Q: The target is a bacterial XRE family transcriptional regulator.

Target sequence: MDFREYLKRKCREQNISLHRLAVRCDLNQIYFYQAVNKNKENPPPWVLRRAAPHLGVTYVELMIAAGHLTEDDLRDYTSHVPTPPASKEPERTREKVSV

Starting minibinder: SRLEREKIALLEQLKILSETDDDEPFDKAAKKASKAMHKFVRLAKKEGGEAGAREAAKELVSLSNRVLGIPPDAQNDEAFQENLLKDV

A model of the two together, with the target as the first chain:
């Protein structure tokens, strides 16, 4: 899938414009226009790191969508690093509901 | 001068960008601003060589950041400067 189409779809899902995305990322809007629309390469990882929170996706998901990581890279990582233990947060008893 | 005309053209598009909320007018203004910046850098390279082009790119990035209210950010600024220099 073309990453530019993917990015535009995520913006629509989050009800924001590409312009607002750039502003929220503290990116120059002209640079962002170039990175998304003019450059042959997809936006660099540091741009994607800033954008992911505003698109409702993780950084890694965005990196895979842009082609900077592959699902094989994730398989390689998980085969060399132990799966984190199941995070079992103790159930927190709500001691009081304030105000 | 030709440099002054390109800078004036850029400033007009920066004003539109600072006032625009809609994607279509934004893309149109950003495209025109990008073209004016490239022309300015290209002209500066003709007058002052590679050093002239680098100084022009720094000036335009700083100017556009100031007009658009973008905080100083070395990573953003350097990437933008590189884009401006790459096609000159």
């Amino acid at each position: 899938m073309d990453f530019r189409e993917y990015l535009k779809r995520k913006c629509r899902e989050q009800n924001i414009s590409l312009h607002r995305l750039a502003v929220r990322c503290d990116l120059n809007q002209i640079y962002f226009y170039q990175a998304v629309n003019k450059n042959k390469e997809n936006p660099p990882p540091w741009v994607l790191r800033r954008a992911a929170p505003h698109l409702g996706v993780t950084y890694v998901e965005l990196m895979i969508a842009a082609g900077h990581l592959t699902e094989d890279d994730l398989r390689d990582y998980t085969s060399h690093v132990p799966t984190p233990p199941a995070s079992k947060e103790p159930e927190r008893t709500r001691e009081k509901v304030s105000v | 001068s030709r440099l002054e005309r390109e800078k004036i053209a850029l400033l007009e598009q920066l004003k539109i960008l600072s006032e625009t909320d809609d994607d279509e007018p934004f893309d149109k203004a950003a495209k025109k601003a990008s073209k004016a910046m490239h022309k300015f850098v290209r002209l500066a390279k003709k007058e002052g060589g590679e050093a002239g082009a680098r100084e022009a790119a720094k000036e335009l990035v700083s100017l556009s950041n100031r007009v658009l209210g973008i905080p100083p950010d070395a990573q953003n600024d350097e990437a933008f400067q590189e884009n401006l220099l790459k096609d000159v």

A: All structures and binding outcomes here are computed predictions rather than measurements.

Q: What happens with the binder mutations Leu17→Val and Asp23→Leu?

A: Leu17 in helix 1 rests against target Ile30. Asp23 in helix 2 touches target Ser17 and hydrogen-bonds to the backbone of target Leu18. The mutant ranks about level with the start, which is kept. Val17 still reaches Ile30, joined by binder Leu14, while Leu23 meets Leu18. New hydrophobic contact may offset the lost hydrogen bond.

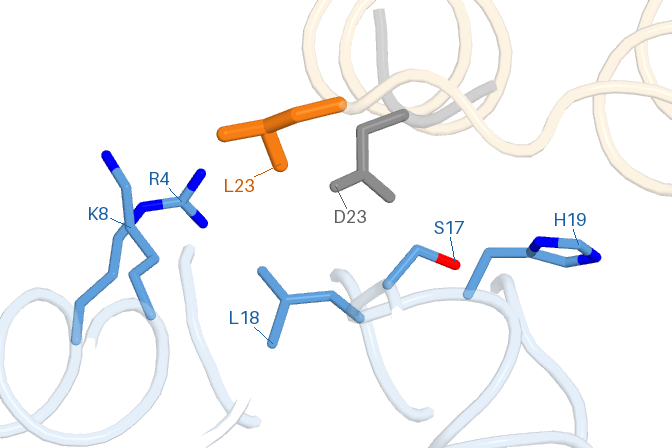
Binder Asp23→Leu, with the old side chain gray, the new one orange, and target residues including Ser17 and Leu18 blue. Only one of the repeated predictions is pictured each time, with dashes for its possible hydrogen bonds; the discussion ignores those that don't recur across predictions.

Q: What about Ala30→Ile with Ser34→Ala in the binder's helix 2?

A: Ala30 touches target Tyr33, and Ser34 hydrogen-bonds to target Gln34. Predicted binding is essentially unchanged. The new isoleucine spans target Gln29, Ile30 and Tyr33, and binder His38 takes over the bond to Gln34. Polar links to target His19 and Arg20 disappear, perhaps cancelling any gain.

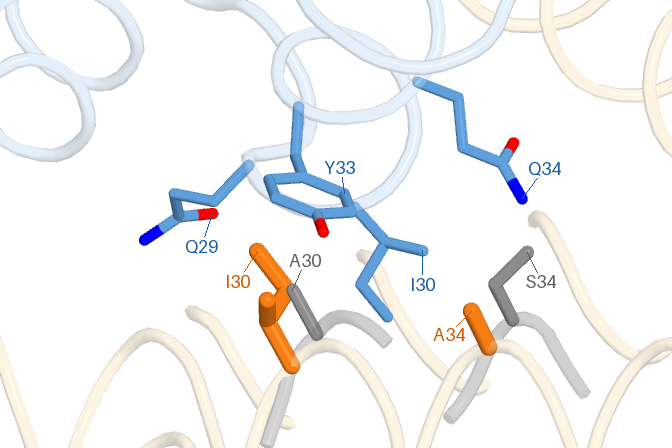
Binder Ala30→Ile and Ser34→Ala beside target Gln29, Ile30, Tyr33 and Gln34.

Q: And Asp27→Met with Asn65→His?

A: Asp27 in helix 2 lies against target Tyr33, while Asn65 in helix 3 hydrogen-bonds to target Asn28. This mutant ranks lower than the start. Met27 adds contact with target Leu18 and Asn37, but His65 meets Asn28 without the hydrogen bond, and binder Leu68 and Ile70 lose target Gln29 and Leu27, respectively. Disruption around Asn28 may outweigh the methionine's longer reach.

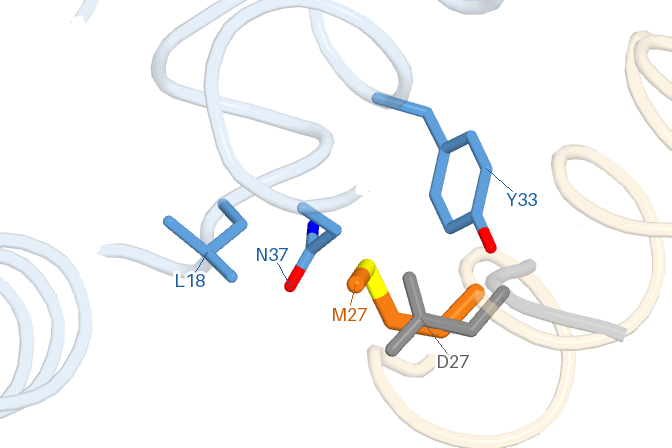
Binder Asp27→Met near target Leu18, Tyr33 and Asn37.

Q: How do Ala30→Leu and Leu68→Ser fare?

A: Ala30 meets target Tyr33, and Leu68 in helix 3 leans on target Gln29. Predicted affinity decreases. Leu30 reaches target Gln29, Ile30 and Tyr33, whereas Ser68 only grazes Gln29. Serine may be too small and polar to replace leucine, though the two effects are not separated.

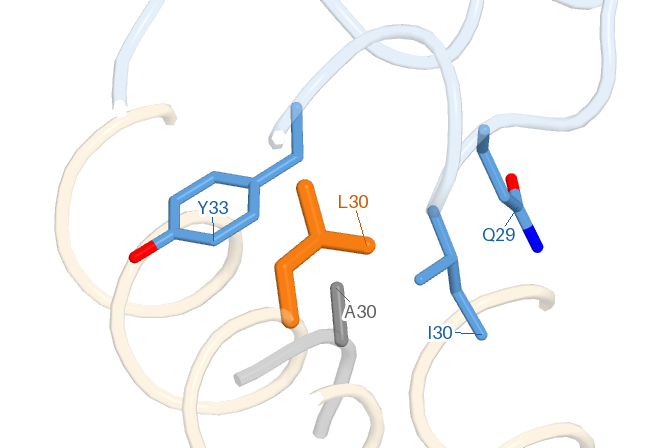
Binder Ala30→Leu with target Gln29, Ile30 and Tyr33.

Q: What do Asp23→Lys and Lys31→Arg do?

A: In helix 2, Asp23 engages target Ser17 and Leu18, and Lys31 lies along target Tyr33. The ranking hardly moves. Arg31 preserves both the positive charge and the tyrosine contact. Lys23 finds no lasting partner, and binder Thr20 loses its backbone hydrogen bond to target His19, suggesting that these polar links are dispensable.

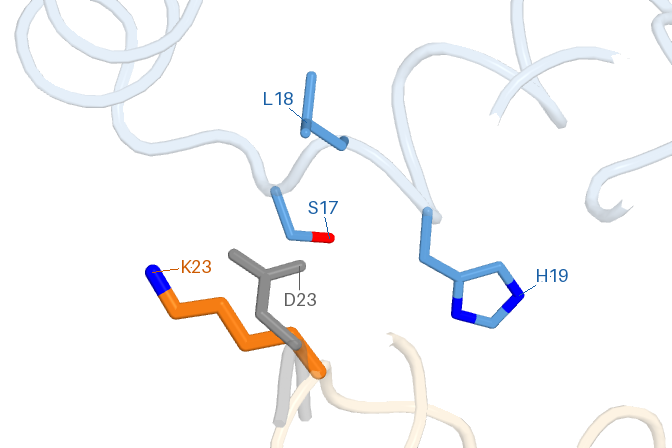
Binder Asp23→Lys near target Ser17, Leu18 and His19.

Q: What follows from His38→Gln and Phe80→Gln?

A: His38 in helix 2 only brushes target Gln34, while Phe80 in helix 4 nestles among target Asn28, Ile30, Tyr31 and Gln34. Predicted binding is far weaker. Gln38 stays peripheral. Gln80 hydrogen-bonds to Asn28 and keeps Tyr31, but loses Ile30 and Gln34. A flexible amide probably cannot replace the ring's broad hydrophobic surface.

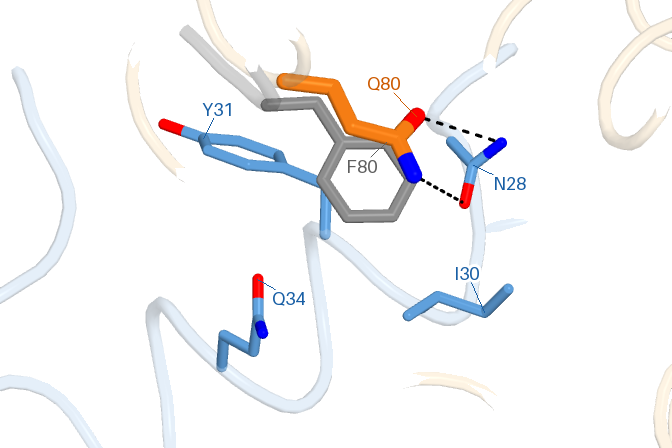
Binder Phe80→Gln among target Asn28, Ile30, Tyr31 and Gln34.

Q: And Leu68→Ser with Phe80→Leu?

A: Leu68 touches target Gln29, and Phe80 occupies the patch just described. The mutant is inferior to the start by the score. Ser68 has no stable contact, Leu80 keeps only target Tyr31, and binder Ile70 loses target Leu27 and Asn28. New hydrogen bonds elsewhere apparently cannot repay the lost packing.

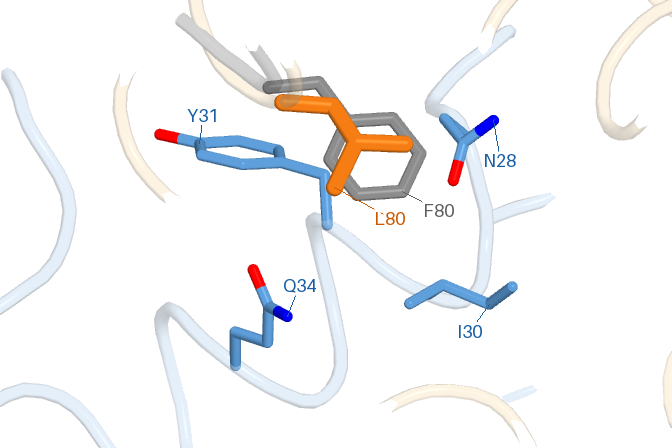
Binder Phe80→Leu beside target Asn28, Ile30, Tyr31 and Gln34.

Q: What about Asp23→Glu and Phe26→Gln?

A: Asp23 engages target Ser17 and Leu18, and Phe26, a turn along helix 2, rests on target His19 and Gln29. Predicted affinity increases, so both mutations carry forward in the best design so far. Glu23 only skims the target, and Gln26 keeps His19. Binder Asp27 gains a hydrogen bond to His19 as Thr20 loses its own, and binder Ser34 meets target Tyr33. Glutamine may suit this polar neighborhood better, but this pair alone cannot assign the credit.

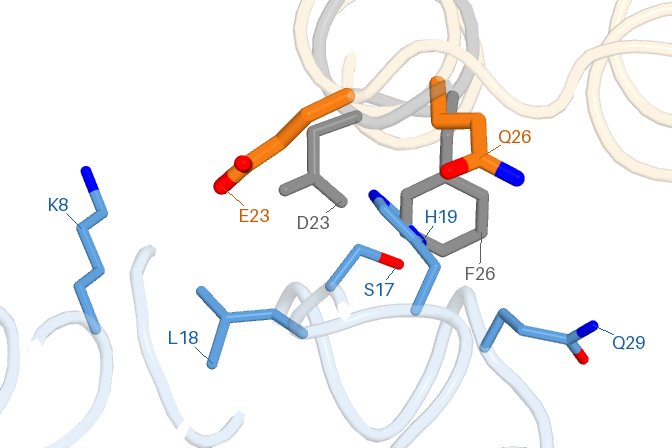
Binder Asp23→Glu and Phe26→Gln near target Ser17, Leu18, His19 and Gln29.

Q: On that background, what do Ile70→Val and Asn83→Ile do?

A: Ile70, in the loop before helix 4, touches target Leu27 and Asn28. Asn83 in helix 4 contacts target Tyr31 and hydrogen-bonds to target Gln34 and Asn39. The mutant roughly ties with the best design so far and is not kept. Val70 retains the loop's contacts, so a smaller branched side chain seems sufficient. Ile83 keeps Tyr31, but its side chain cannot form hydrogen bonds.

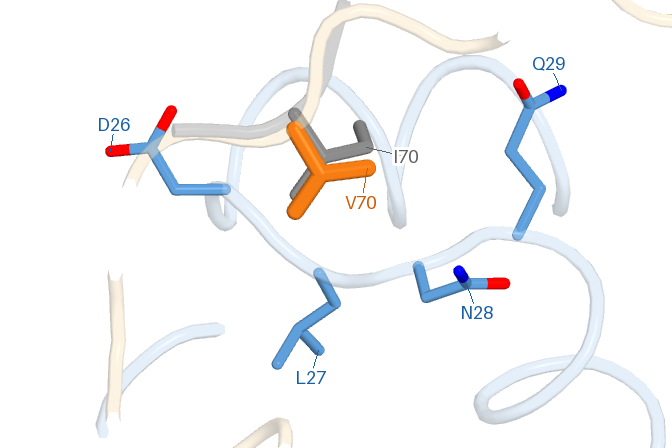
Binder Ile70→Val beside target Leu27 and Asn28.

Q: And Lys15→Arg with Asn83→Ile?

A: Lys15 in helix 1 has no persistent target partner, while Asn83 bonds to target Gln34 and Asn39. Predicted binding is weaker. Arg15 also stays unengaged. Ile83 touches target Tyr31 and Gln34, and binder Phe80 loses Gln34. The missing hydrogen bonds seem a likelier cause than the conservative change outside the interface.

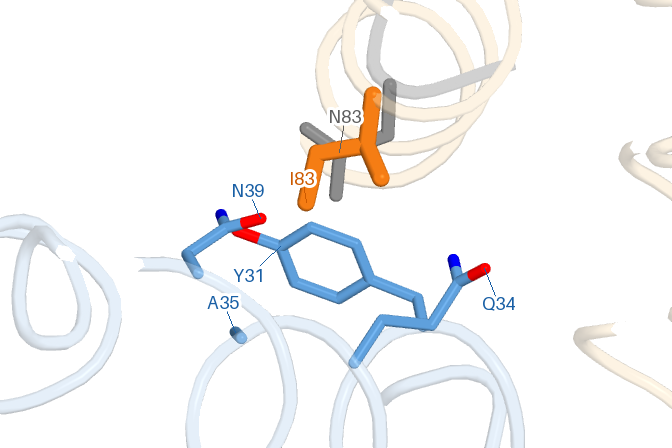
Binder Asn83→Ile near target Tyr31, Gln34 and Asn39.

Q: What if Met37→Ser accompanies Asn83→Ile?

A: Met37 in helix 2 covers target Ile30, and Asn83 has the same polar partners. This combination ranks lower. Ile83 spreads over target Tyr31, Gln34, Ala35 and Asn39 without hydrogen bonds. Ser37 scarcely reaches Ile30, which binder Leu17 also loses, though Leu14 gains it. Thinner hydrophobic cover and lost polar pairing may both contribute.

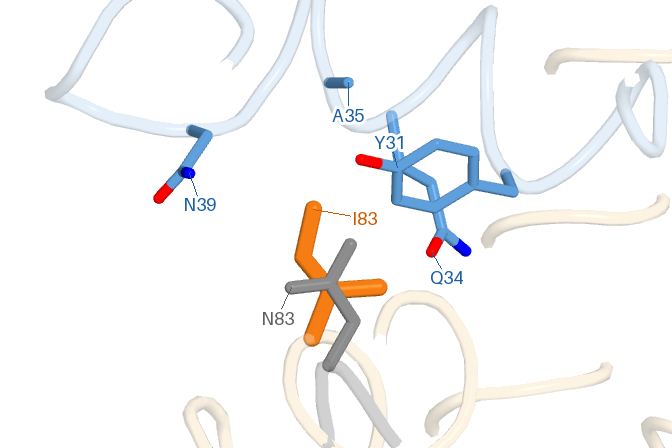
Binder Asn83→Ile with target Tyr31, Gln34, Ala35 and Asn39.

Q: How do Ile70→Val and Asn76→Ala fare?

A: Ile70 meets target Leu27 and Asn28, and Asn76 in helix 4 also touches Leu27. The mutant is superior by the score and becomes the best design so far. Val70 holds the same partners, while Ala76 contacts target Trp46. Alanine favors helices and may sit well against that ring. Valine may help too, which would explain why Asn83→Ile is tolerated only in its company, but neither mutation appears alone.

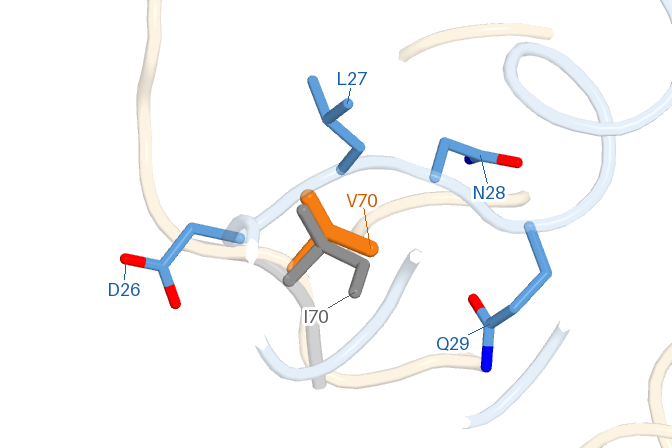
Binder Ile70→Val with target Asp26, Leu27, Asn28 and Gln29.

Q: With those carried forward, what about Met37→Ser and Ala76→Phe?

A: Met37 sits against target Ile30, and Ala76 against target Trp46. Predicted affinity decreases sharply. Phe76 reaches target Leu27, Tyr31 and Trp46, yet Ser37 nearly loses Ile30, and binder Phe80 loses target Gln34. The bulky ring may displace helix 4 while serine uncovers Ile30, so wider contact need not mean a better fit.

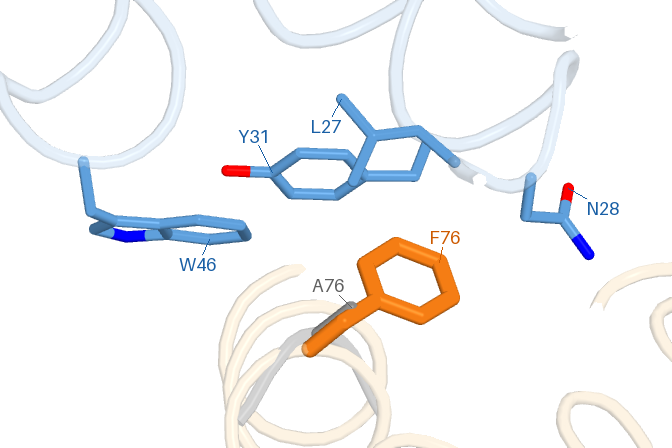
Binder Ala76→Phe among target Leu27, Tyr31 and Trp46.

Q: What comes of Ser64→Thr and Phe80→Gln?

A: Ser64 in helix 3 hydrogen-bonds to target Asn28, and Phe80 contacts target Asn28, Ile30, Tyr31 and Gln34. The mutant ranks lower than the best design so far. Thr64 keeps the bond and adds Ile30, as does binder Leu68. Gln80 again bonds to Asn28 but gives up Ile30 and Gln34. Every mutant lacking Phe80 falls behind, suggesting that the ring matters.

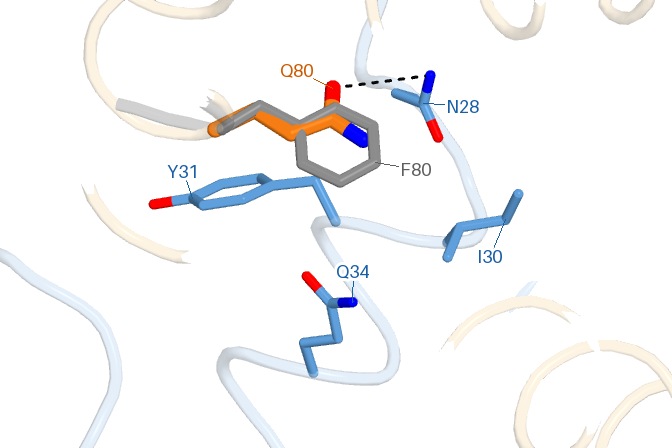
Binder Phe80→Gln facing target Asn28, Ile30, Tyr31 and Gln34.

Q: And Leu10→Phe with Asp27→Pro?

A: Leu10 in helix 1 just brushes target Ile30, and Asp27 has a backbone hydrogen bond with target His19. Predicted affinity stays about the same, and neither mutation is kept. Phe10 remains marginal, and Pro27 grazes target Tyr33. Contacts with target Ser17 and His19 fall away, while binder His38 gains target Lys38. Proline may be tolerated because it lies near the start of helix 2.

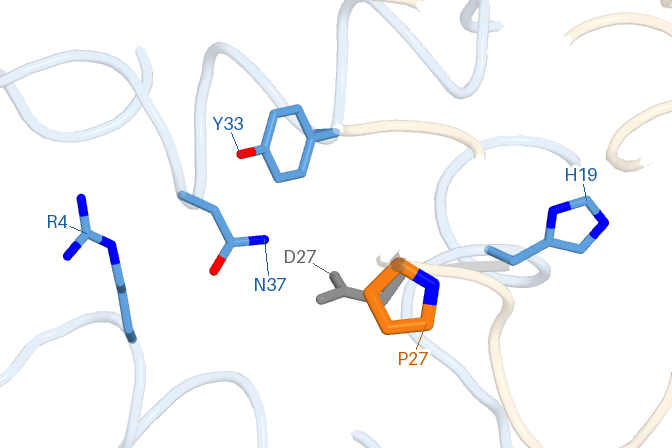
Binder Asp27→Pro near target His19, Tyr33 and Asn37.

Q: What happens with Leu14→Phe and Glu23→Trp?

A: Leu14 in helix 1 lies at the fringe of target Ile30, and Glu23 now touches target Ser17. By the score, this mutant is inferior. Phe14 settles against Ile30, and Trp23 reaches target Lys8, Cys11, Ile16 and Ser17. These added contacts do not explain the decline.

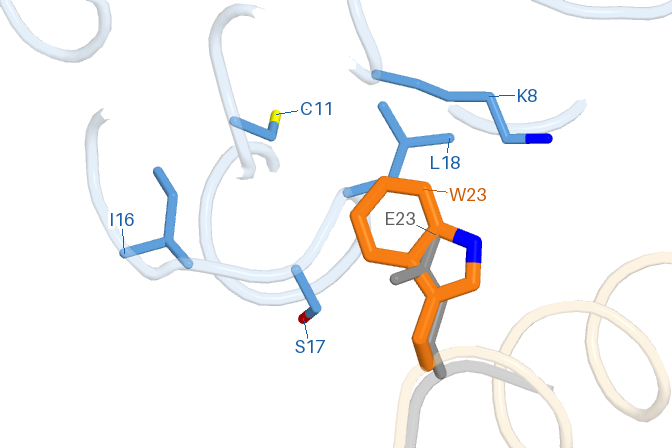
Binder Glu23→Trp beside target Lys8, Cys11, Ile16 and Ser17.

Q: How about Gln26→Ser and Lys31→Glu?

A: Gln26 touches target His19 and shares a backbone hydrogen bond with it, while Lys31 rests on target Tyr33. Predicted binding is comparable, leaving the best design so far in place. Ser26 still meets His19, and Glu31 keeps Tyr33 while forming a salt bridge with target Lys38. The cost of stripping water from the charges may cancel that bridge's benefit.

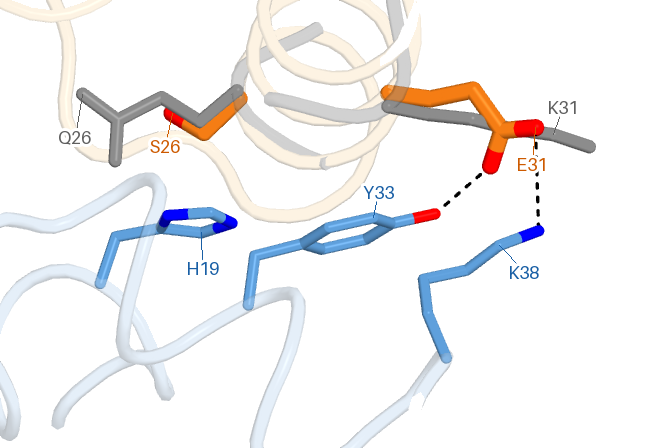
Binder Gln26→Ser and Lys31→Glu with target His19, Tyr33 and Lys38.

Q: What do Gln26→Phe and Gln75→Glu do?

A: Gln26 engages target His19, and Gln75 in helix 4 lies against target Trp46. The result is weaker predicted binding. Phe26 touches His19 and regains target Gln29, but lacks the backbone hydrogen bond, and Glu75 stays on Trp46. This fits a preference for a polar residue at binder position 26, although placing a charge beside the tryptophan could also be responsible.

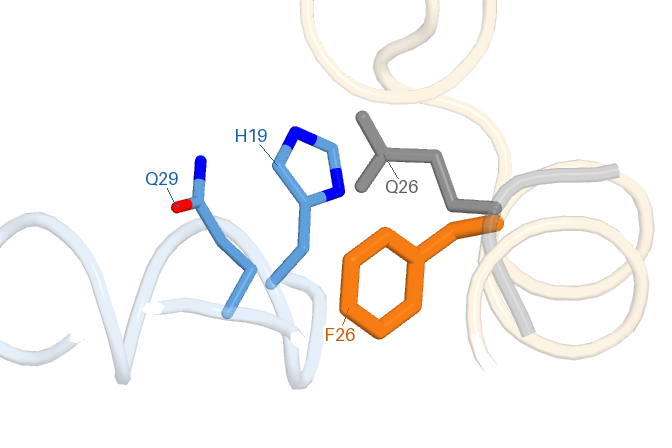
Binder Gln26→Phe near target His19 and Gln29.

Q: Which design is best overall?

A: The one carrying Asp23→Glu, Phe26→Gln, Ile70→Val and Asn76→Ala. It ranks far higher than the start, and its interface is predicted with confidence.

Its sequence: SRLEREKIALLEQLKILSETDDEEPQDKAAKKASKAMHKFVRLAKKEGGEAGAREAAKELVSLSNRVLGVPPDAQADEAFQENLLKDV

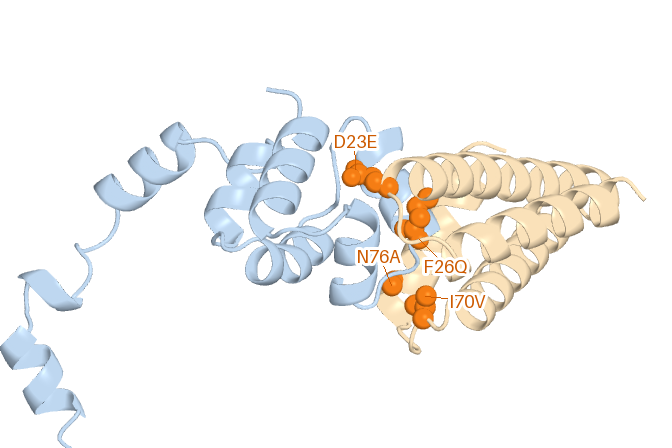
The final complex, with the target pale blue, the binder pale orange, and side chains that differ from the start as orange spheres.

Q: What does this target want from a binder?

A: The predictions favor hydrophobic cover over target Ile30 and Tyr31, with aromatic Phe80 on the binder spanning both and the long Met37 resting on Ile30. Nearby, they favor binder Leu68 against target Gln29, compact Val70 against target Leu27, and small Ala76 beside target Trp46.

Polar partners surround that center. Binder Ser64 and Asn65 hydrogen-bond to target Asn28, binder Asn83 bonds to target Gln34, and a polar residue such as Gln26 faces target His19. The salt bridges from binder Asp21 and Asp73 to target Arg20 and Arg50 remain, though neither binder residue is mutated. Binder position 31 appears tolerant of either charge.

Because the mutations come in pairs, each preference is an inference. The predictions argue against replacing Phe80 with glutamine or leucine, shrinking Met37 or Leu68 to serine, giving up the hydrogen bonds of Asn65 or Asn83, and putting large aromatic rings at binder positions 23, 26 or 76.